# Fitting a minibinder to a chagasin-domain protein from Kribbella

A leucine on a surface loop sits at the heart of this site, with a proline close by and acidic side chains around the edges. The target is a proteinase inhibitor I42 chagasin domain-containing protein from Kribbella, or possibly one domain of it, and the binder is a helical protein of 80 residues.

Target sequence: MSEGHRPAIRLTTSGEPVRIDLPESPTTGYRWQLEEGGDAVEVLGASFTQGPGGSGPTAGGGGTRTFRIGLLDPDGAELTFRLRRTATEEPLGTQLVVISSIDR

Starting binder: SAEERRRELRENREEIRRRFEEVIRDNGLDIADFLKPAQFLEVVKLFFARNGLTREDSKLLRPELKELYRAIREELLANQ

Structure prediction before any mutation:
């Protein structure tokens, strides 16, 4: 499967924050950013954890960017994250995340 | 019309907040719990039901509801 065919991440919540983990190598200057769908959510936090293959002195630098997301719309959210170095450059990657609300 | 209702809600931000706070009070909810998005989401559902708002209306009100969540959250954090 080519790099441009990432499957959507599908999450459900009853209102609790969801966690989205995306691979990132921040020493390259590329960062995941939420670019579409943000009106339906609040980004409660973001953090980075170095991974085994990406933190060594000779490695290219890699790990996991974690976003904590709170759903604000009962109809759910469709989020698009893009991996960019600058706002005007083409992204290296795109990730669709679909959040659905479960209600009883 | 639906467009007219949506415009009226955008132009009445103070009314949206007042009605939202009435829902909180009338249901015995604790505003201190609104650091949790789940509590905010519950009130949004009740607010929509009381005002006859549809799922289509939620898309138009998203920016206002997000601003309301942020305002409530900031007030709660400032009082700690």
């Amino acid at each position: 499967m080519s790099e441009g065919h990432r499957p959507a991440i599908r999450l459900t919540t009853s209102g609790e924050p969801v966690r989205i983990d995306l691979p990132e190598s921040p020493t390259t200057g590329y960062r995941w950013q939420l670019e579409e769908g943000g009106d339906a959510v609040e980004v409660l936090g973001a953090s980075f954890t170095q991974g085994p293959g990406g933190s060594g002195p000779t490695a290219g630098g890699g790990g996991t960017r974690t976003f904590r997301i709170g759903l604000l719309d009962p109809d759910g959210a469709e989020l698009t994250f893009r991996l960019r170095r600058t706002a005007t450059e083409e992204p290296l990657g795109t990730q669709l995340v679909v959040i659905s609300s479960i209600d009883r | 019309s639906a467009e007219e209702r949506r415009r009226e809600l955008r132009e009445n931000r103070e009314e949206i907040r007042r009605r939202f706070e009435e829902v909180i009070r009338d249901n015995g909810l604790d505003i201190a719990d609104f650091l949790k998005p789940a509590q905010f989401l519950e009130v949004v559902k009740l607010f929509f039901a009381r005002n006859g708002l549809t799922r289509e209306d939620s898309k138009l009100l998203r920016p206002e509801l997000k601003e309301l969540y942020r305002a409530i959250r900031e007030e709660l954090l400032a009082n700690q």

Every structure and outcome here comes from prediction, and no affinity has been measured.

The binder's fourth and fifth helices meet around that leucine, the target's Leu72. The fourth offers mainly nonpolar side chains, while the fifth offers mainly positive ones. Each round mutates the template, meaning the best design so far, and only an improvement is carried forward. Mutated positions always belong to the binder.

## Round 1: tyrosine 69 to phenylalanine

Against the target, the tyrosine 69 to phenylalanine variant is predicted to perform far worse than the template. Tyr69, on the fifth helix, lies against the target's Glu42 and Leu72, but the variant cannot be reliably placed on the target. Only a hydroxyl is removed. It may suit the polar surroundings of Glu42, though it makes no evident hydrogen bond to the target that would explain the loss.

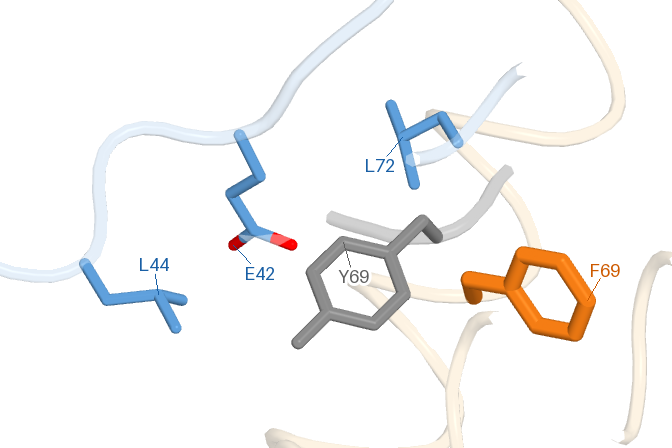
Tyrosine 69 to phenylalanine near the target's Glu42, Leu44 and Leu72, with the old side chain gray, the new one orange and target residues blue. In every panel, a dashed line is a polar contact in that particular model; the text counts only contacts that most of the models share.

## Round 2: leucine 41 to phenylalanine

Carrying leucine 41 to phenylalanine, the binder is expected to bind worse than the template. Leu41, on the fourth helix, nestles against the target's Leu72, Asp73 and Pro74. The variant's placement is uncertain, perhaps because a broad, flat ring fits this loop poorly.

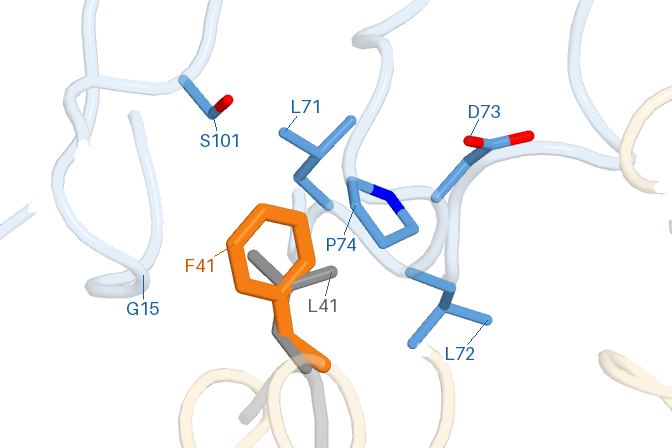
Leucine 41 to phenylalanine beside the target's Leu72, Asp73 and Pro74.

## Round 3: asparagine 79 to alanine

After asparagine 79 to alanine, the binder is predicted to bind about as before. Neither side chain keeps contact with the target from this far end of the fifth helix, so the amide appears dispensable. The template is unchanged.

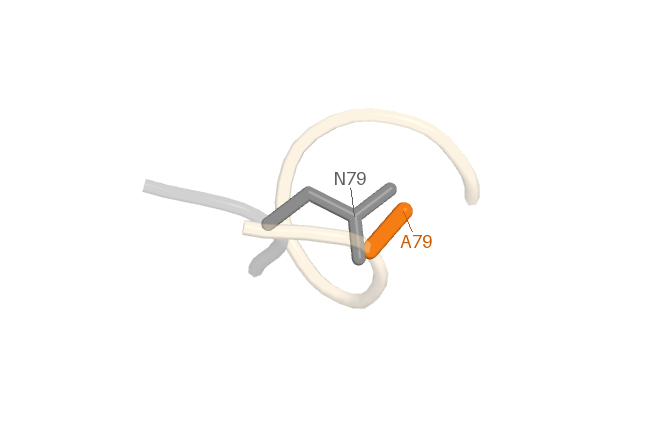
Asparagine 79 to alanine, with no target residue close enough to draw.

## Round 4: leucine 76 to isoleucine

With leucine 76 to isoleucine installed, the design is predicted to be a roughly equivalent binder. The side chain's branch moves closer to the backbone, but neither isomer has lasting contact with the target. Leu76 stays.

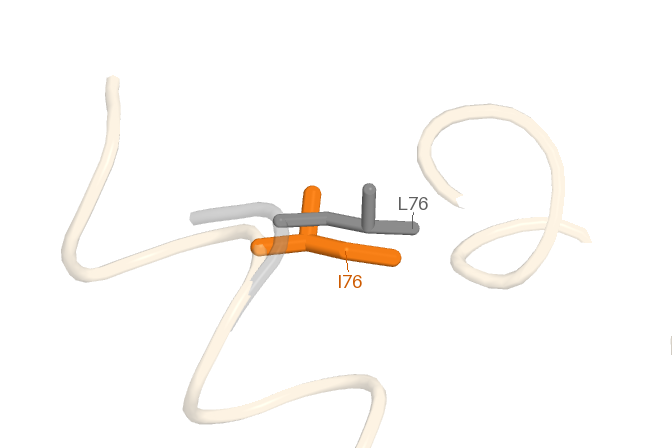
Leucine 76 to isoleucine, with no target residue in range.

## Round 5: arginine 62 to histidine

With arginine 62 to histidine in place, predicted binding is weaker than for the template. Arg62 extends from the fifth helix along the target's Asp39 and Ala40 and forms a salt bridge with Asp73. Histidine is shorter and mostly neutral, so it probably cannot do the same, and no dependable complex emerges.

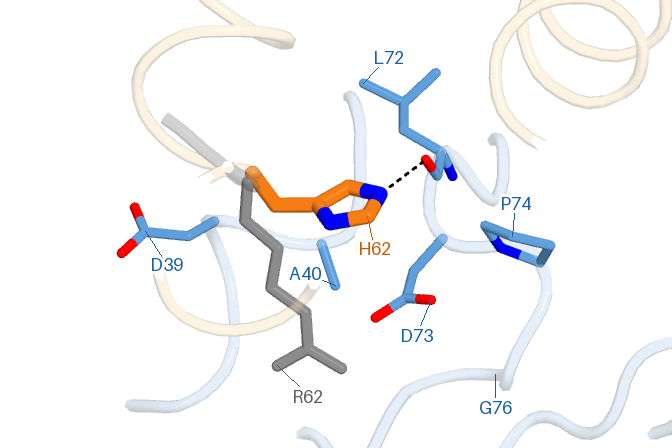
Arginine 62 to histidine near the target's Asp39, Ala40 and Asp73.

## Round 6: lysine 66 to glycine

The lysine 66 to glycine variant is modelled to engage the target far less strongly than the template does. Lys66, on the fifth helix, touches the target's Asp39 and Leu72 and donates hydrogen bonds to the backbone of Gly38 and Val41. Glycine has no side chain for either job and may also loosen the helix. The variant finds no clear position on the target.

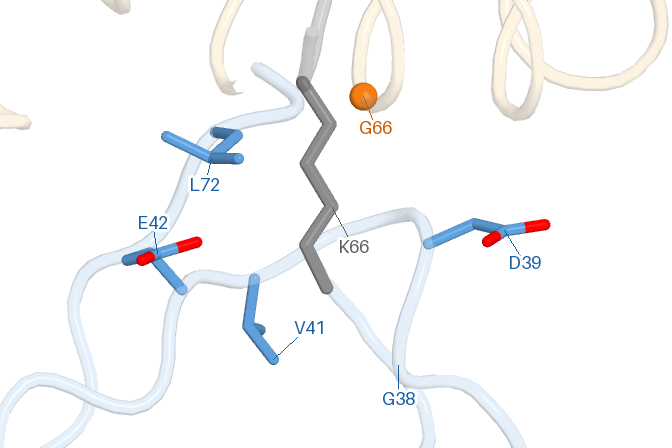
Lysine 66 to glycine facing the target's Gly38, Asp39, Val41 and Leu72.

## Round 7: lysine 59 to arginine

Against the target, the lysine 59 to arginine variant is predicted to perform better than the template. Lys59, on the fifth helix, has no persistent partner, whereas Arg59 forms a salt bridge with the target's Asp75. Both are positive, so the gain probably reflects arginine's longer reach and its guanidinium group, which pairs well with a carboxylate. This variant becomes the template.

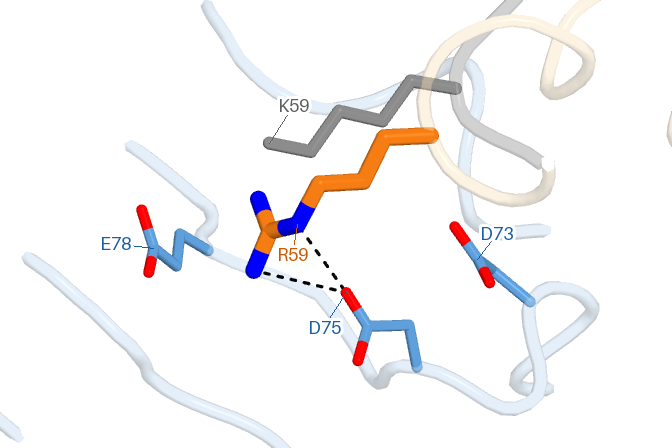
Lysine 59 to arginine near the target's Asp73, Asp75 and Glu78.

## Round 8: proline 37 to asparagine

Carrying proline 37 to asparagine, the binder is expected to bind far worse than the template. Pro37, on the fourth helix, rests against the target's Leu44 and Gly70. Asn37 keeps neither contact, although the binder's Leu41 newly touches the target's Leu71. A polar amide seems a poor match for this nonpolar patch.

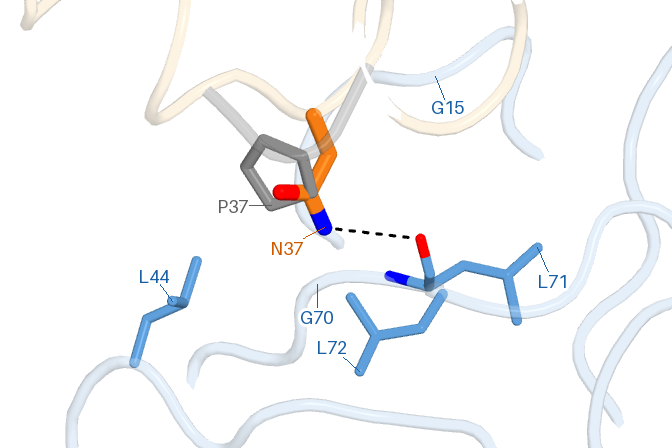
Proline 37 to asparagine near the target's Leu44 and Gly70.

## Round 9: leucine 41 to tyrosine and arginine 62 to threonine

After leucine 41 to tyrosine and arginine 62 to threonine, the binder is predicted to bind far more loosely. No convincing complex forms in the model. Tyrosine brings another large ring to the target's Leu72 to Pro74 stretch. Threonine is short and neutral, whereas Arg62 in this template both pairs with the target's Asp73 and hydrogen-bonds to the Gly76 backbone. Either mutation could be responsible, or both.

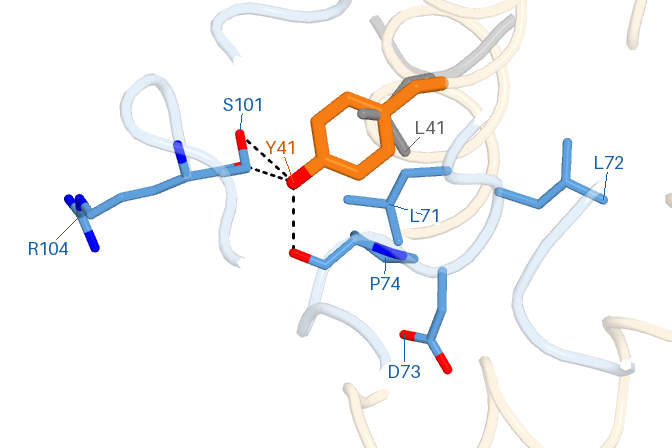
Leucine 41 to tyrosine beside the target's Leu72, Asp73 and Pro74.

## Round 10: lysine 66 to methionine

With lysine 66 to methionine installed, the design is predicted to be a far inferior binder. Methionine is long and flexible like lysine, but it has no charge and cannot donate hydrogen bonds to the target's Gly38 and Val41. The variant's position is unresolved, which suggests that a nonpolar chain alone is not enough.

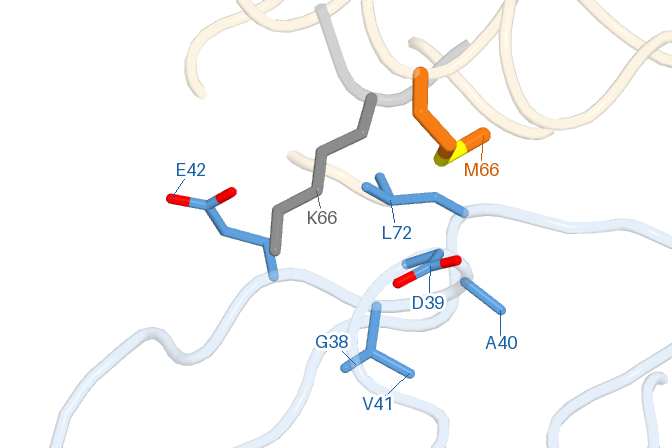
Lysine 66 to methionine facing the target's Gly38, Val41 and Leu72.

## Round 11: lysine 66 to aspartate

With lysine 66 to aspartate in place, computed binding is far weaker than for the template. The variant cannot be docked with any certainty. A short, negative side chain would probably be unwelcome among the backbone oxygens that lysine contacts, especially with the target's Asp39 nearby.

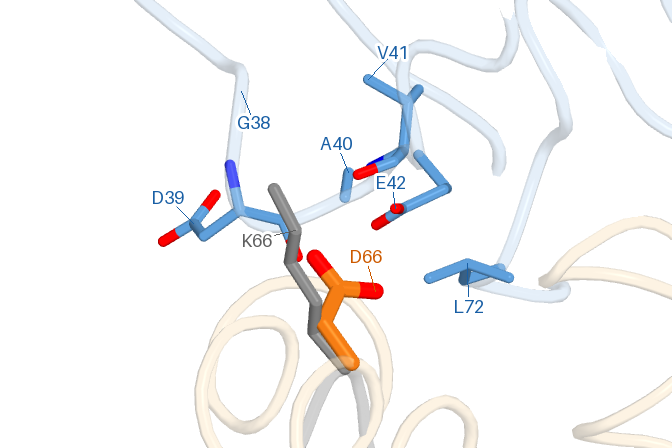
Lysine 66 to aspartate, laid onto the earlier design's pose, near the target's Gly38, Asp39 and Val41.

## Round 12: proline 37 to valine and glutamate 64 to proline

The variant combining proline 37 to valine with glutamate 64 to proline is modelled to engage the target more strongly than the template does. Val37 keeps the target's Gly70 as a neighbour and exchanges Leu44 for Pro17. Elsewhere, the binder's Leu41 gains the target's Leu71, and the binder's Ala38 loses its backbone hydrogen bond to Gly15.

Position 64 has no steady target contact before or after, though proline removes a negative charge and could bend the fifth helix. Valine's nonpolar fit is a plausible explanation, but neither mutation is isolated here. Both enter the template.

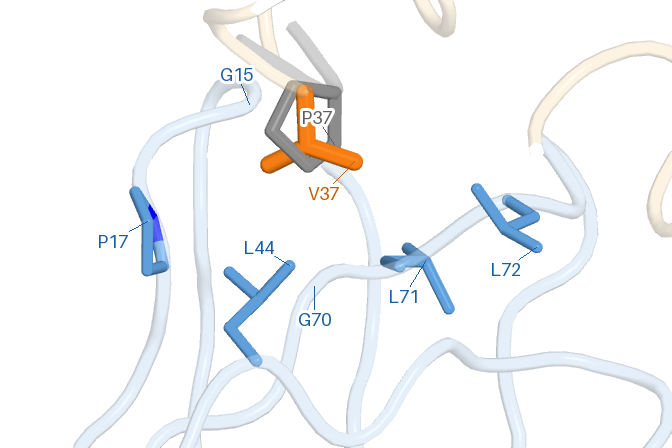
Proline 37 to valine near the target's Pro17, Leu44 and Gly70.

## Round 13: leucine 41 to phenylalanine and arginine 70 to glutamate

Against the target, the variant with leucine 41 to phenylalanine and arginine 70 to glutamate is predicted to perform far worse than the template. Its placement is unreliable. Leu41 now spans the target's Leu71 to Pro74, and phenylalanine here was already unfavourable in round 2. Arg70, on the fifth helix, forms a salt bridge with the target's Glu42, which glutamate would likely repel. How much that charge reversal contributes is unknown.

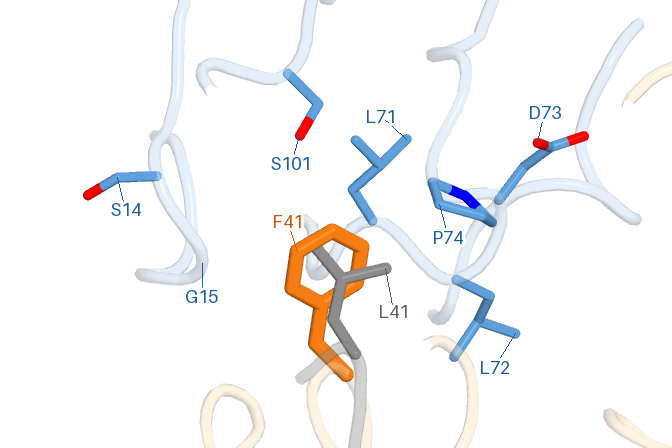
Leucine 41 to phenylalanine beside the target's Leu71, Leu72, Asp73 and Pro74.

## Round 14: leucine 41 to isoleucine and lysine 45 to tyrosine

Carrying leucine 41 to isoleucine and lysine 45 to tyrosine, the binder is expected to bind far worse than the template. No well-defined complex results. Isoleucine keeps leucine's size but presents a different shape to the loop. One helical turn along, Lys45 touches the target's Pro74, hydrogen-bonds to Ser101 and pairs with Asp103, a salt bridge tyrosine cannot make. The two effects cannot be separated.

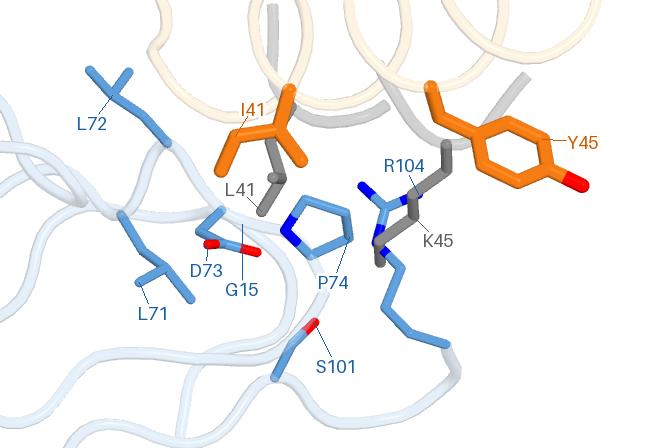
Leucine 41 to isoleucine and lysine 45 to tyrosine near the target's Leu72, Pro74 and Ser101.

## Round 15: lysine 66 to alanine

After lysine 66 to alanine, the binder is predicted to bind far more loosely. Alanine is too short to reach the backbone of the target's Gly38 and Val41, and the variant has no clear seat on the target. Since alanine suits helices well, the missing lysine side chain is a likelier cause than a loosened helix.

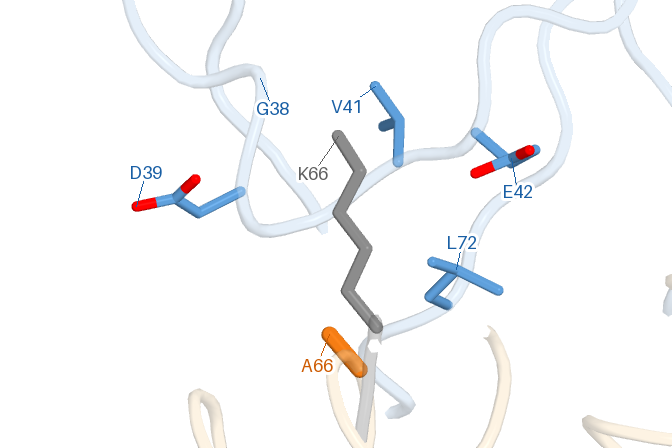
Lysine 66 to alanine facing the target's Gly38, Val41 and Leu72.

## Round 16: glutamate 42 to lysine

With glutamate 42 to lysine installed, the design is predicted to be a superior binder. This is the binder's own Glu42, on the fourth helix, and neither it nor Lys42 holds a contact with the target. Direct contacts therefore do not explain the gain, though a more positive binder may suit this acidic site at longer range. Lys42 joins the template.

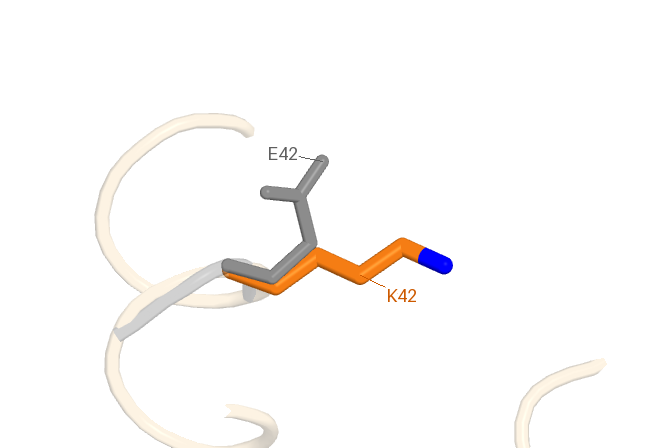
Glutamate 42 to lysine on the binder, with no target residue near enough to draw.

## Round 17: lysine 66 to asparagine

With lysine 66 to asparagine in place, predicted binding is far weaker than for the template. The variant's orientation on the target is uncertain. Asparagine can donate hydrogen bonds, but it is short and uncharged. Together with the other replacements, this suggests that the target's Gly38 and Val41 backbone calls for a positive donor on a long chain.

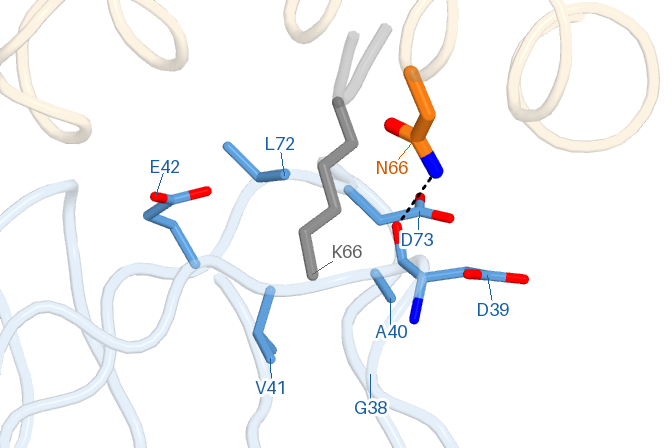
Lysine 66 to asparagine near the target's Gly38, Asp39 and Val41.

## Round 18: phenylalanine 40 to methionine

The phenylalanine 40 to methionine variant is modelled to engage the target far less strongly than the template does. Phe40, on the fourth helix, leans against the target's Leu72, while the variant yields no trustworthy complex. Methionine is also nonpolar, so the ring's rigid, flat shape may be what matters, either against Leu72 or in bracing the binder.

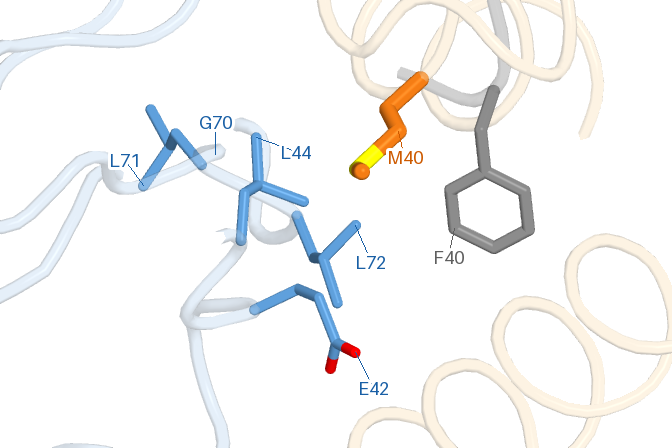
Phenylalanine 40 to methionine near the target's Leu44 and Leu72.

## Round 19: valine 37 to alanine

Against the target, the valine 37 to alanine variant is predicted to perform far worse than the template. Ala37 still touches the target's Gly70 but no longer reaches Pro17, and the salt bridge from the binder's Arg59 to the target's Asp75 also disappears. Too little nonpolar bulk here may let the whole binder shift. Val37 stays.

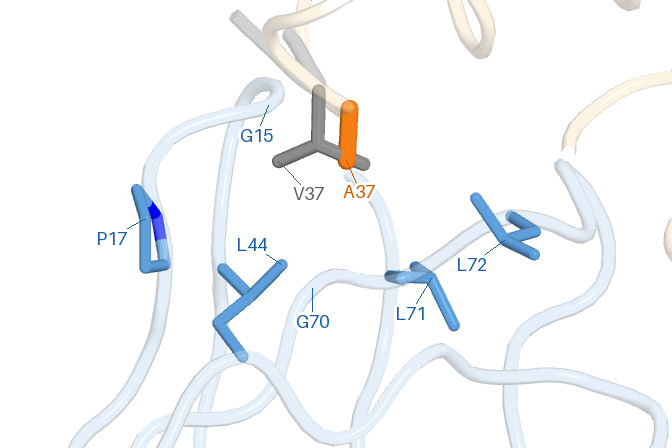
Valine 37 to alanine near the target's Pro17 and Gly70.

## The resulting design

The best design is the template from round 16, which carries proline 37 to valine, glutamate 42 to lysine, lysine 59 to arginine and glutamate 64 to proline. It is predicted to bind far better than the starting design, with a confidently modelled interface.

Final binder: SAEERRRELRENREEIRRRFEEVIRDNGLDIADFLKVAQFLKVVKLFFARNGLTREDSRLLRPPLKELYRAIREELLANQ

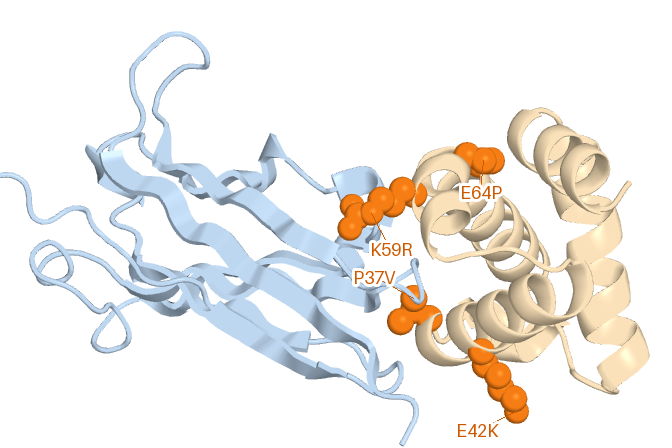
The whole final complex, with the target pale blue, the binder pale orange and the side chains that differ from the start as orange spheres.

## What this target wants from a binder

The predictions favour closely fitted nonpolar side chains at the centre. The binder's Phe40, Leu41 and Tyr69 gather around the target's Leu72, while Leu41 and Val44 cover Pro74. Position 37 appears to need a compact nonpolar side chain with more bulk than alanine, such as valine against the target's Pro17 and Gly70.

Around that centre, the predictions favour long, positive side chains. Lys66, which reaches the backbone of the target's Gly38 and Val41, tolerates none of the replacements tried. Arg62 pairs with the target's Asp73, which also accepts a hydrogen bond from the binder's Ser58, and Arg59 pairs with Asp75. Lys45 and Arg70 meet the target's Asp103 and Glu42, though neither is tested alone. Away from the contacts, lysine is preferred to glutamate at binder position 42, while positions 76 and 79 tolerate the modest changes tried.

The modelled outcomes argue against aromatic rings at position 41, a polar or very small residue at 37, and shorter or uncharged side chains at 62 and 66. They also discourage swaps that look conservative, such as removing the hydroxyl of Tyr69 or trading the ring of Phe40 for a flexible chain.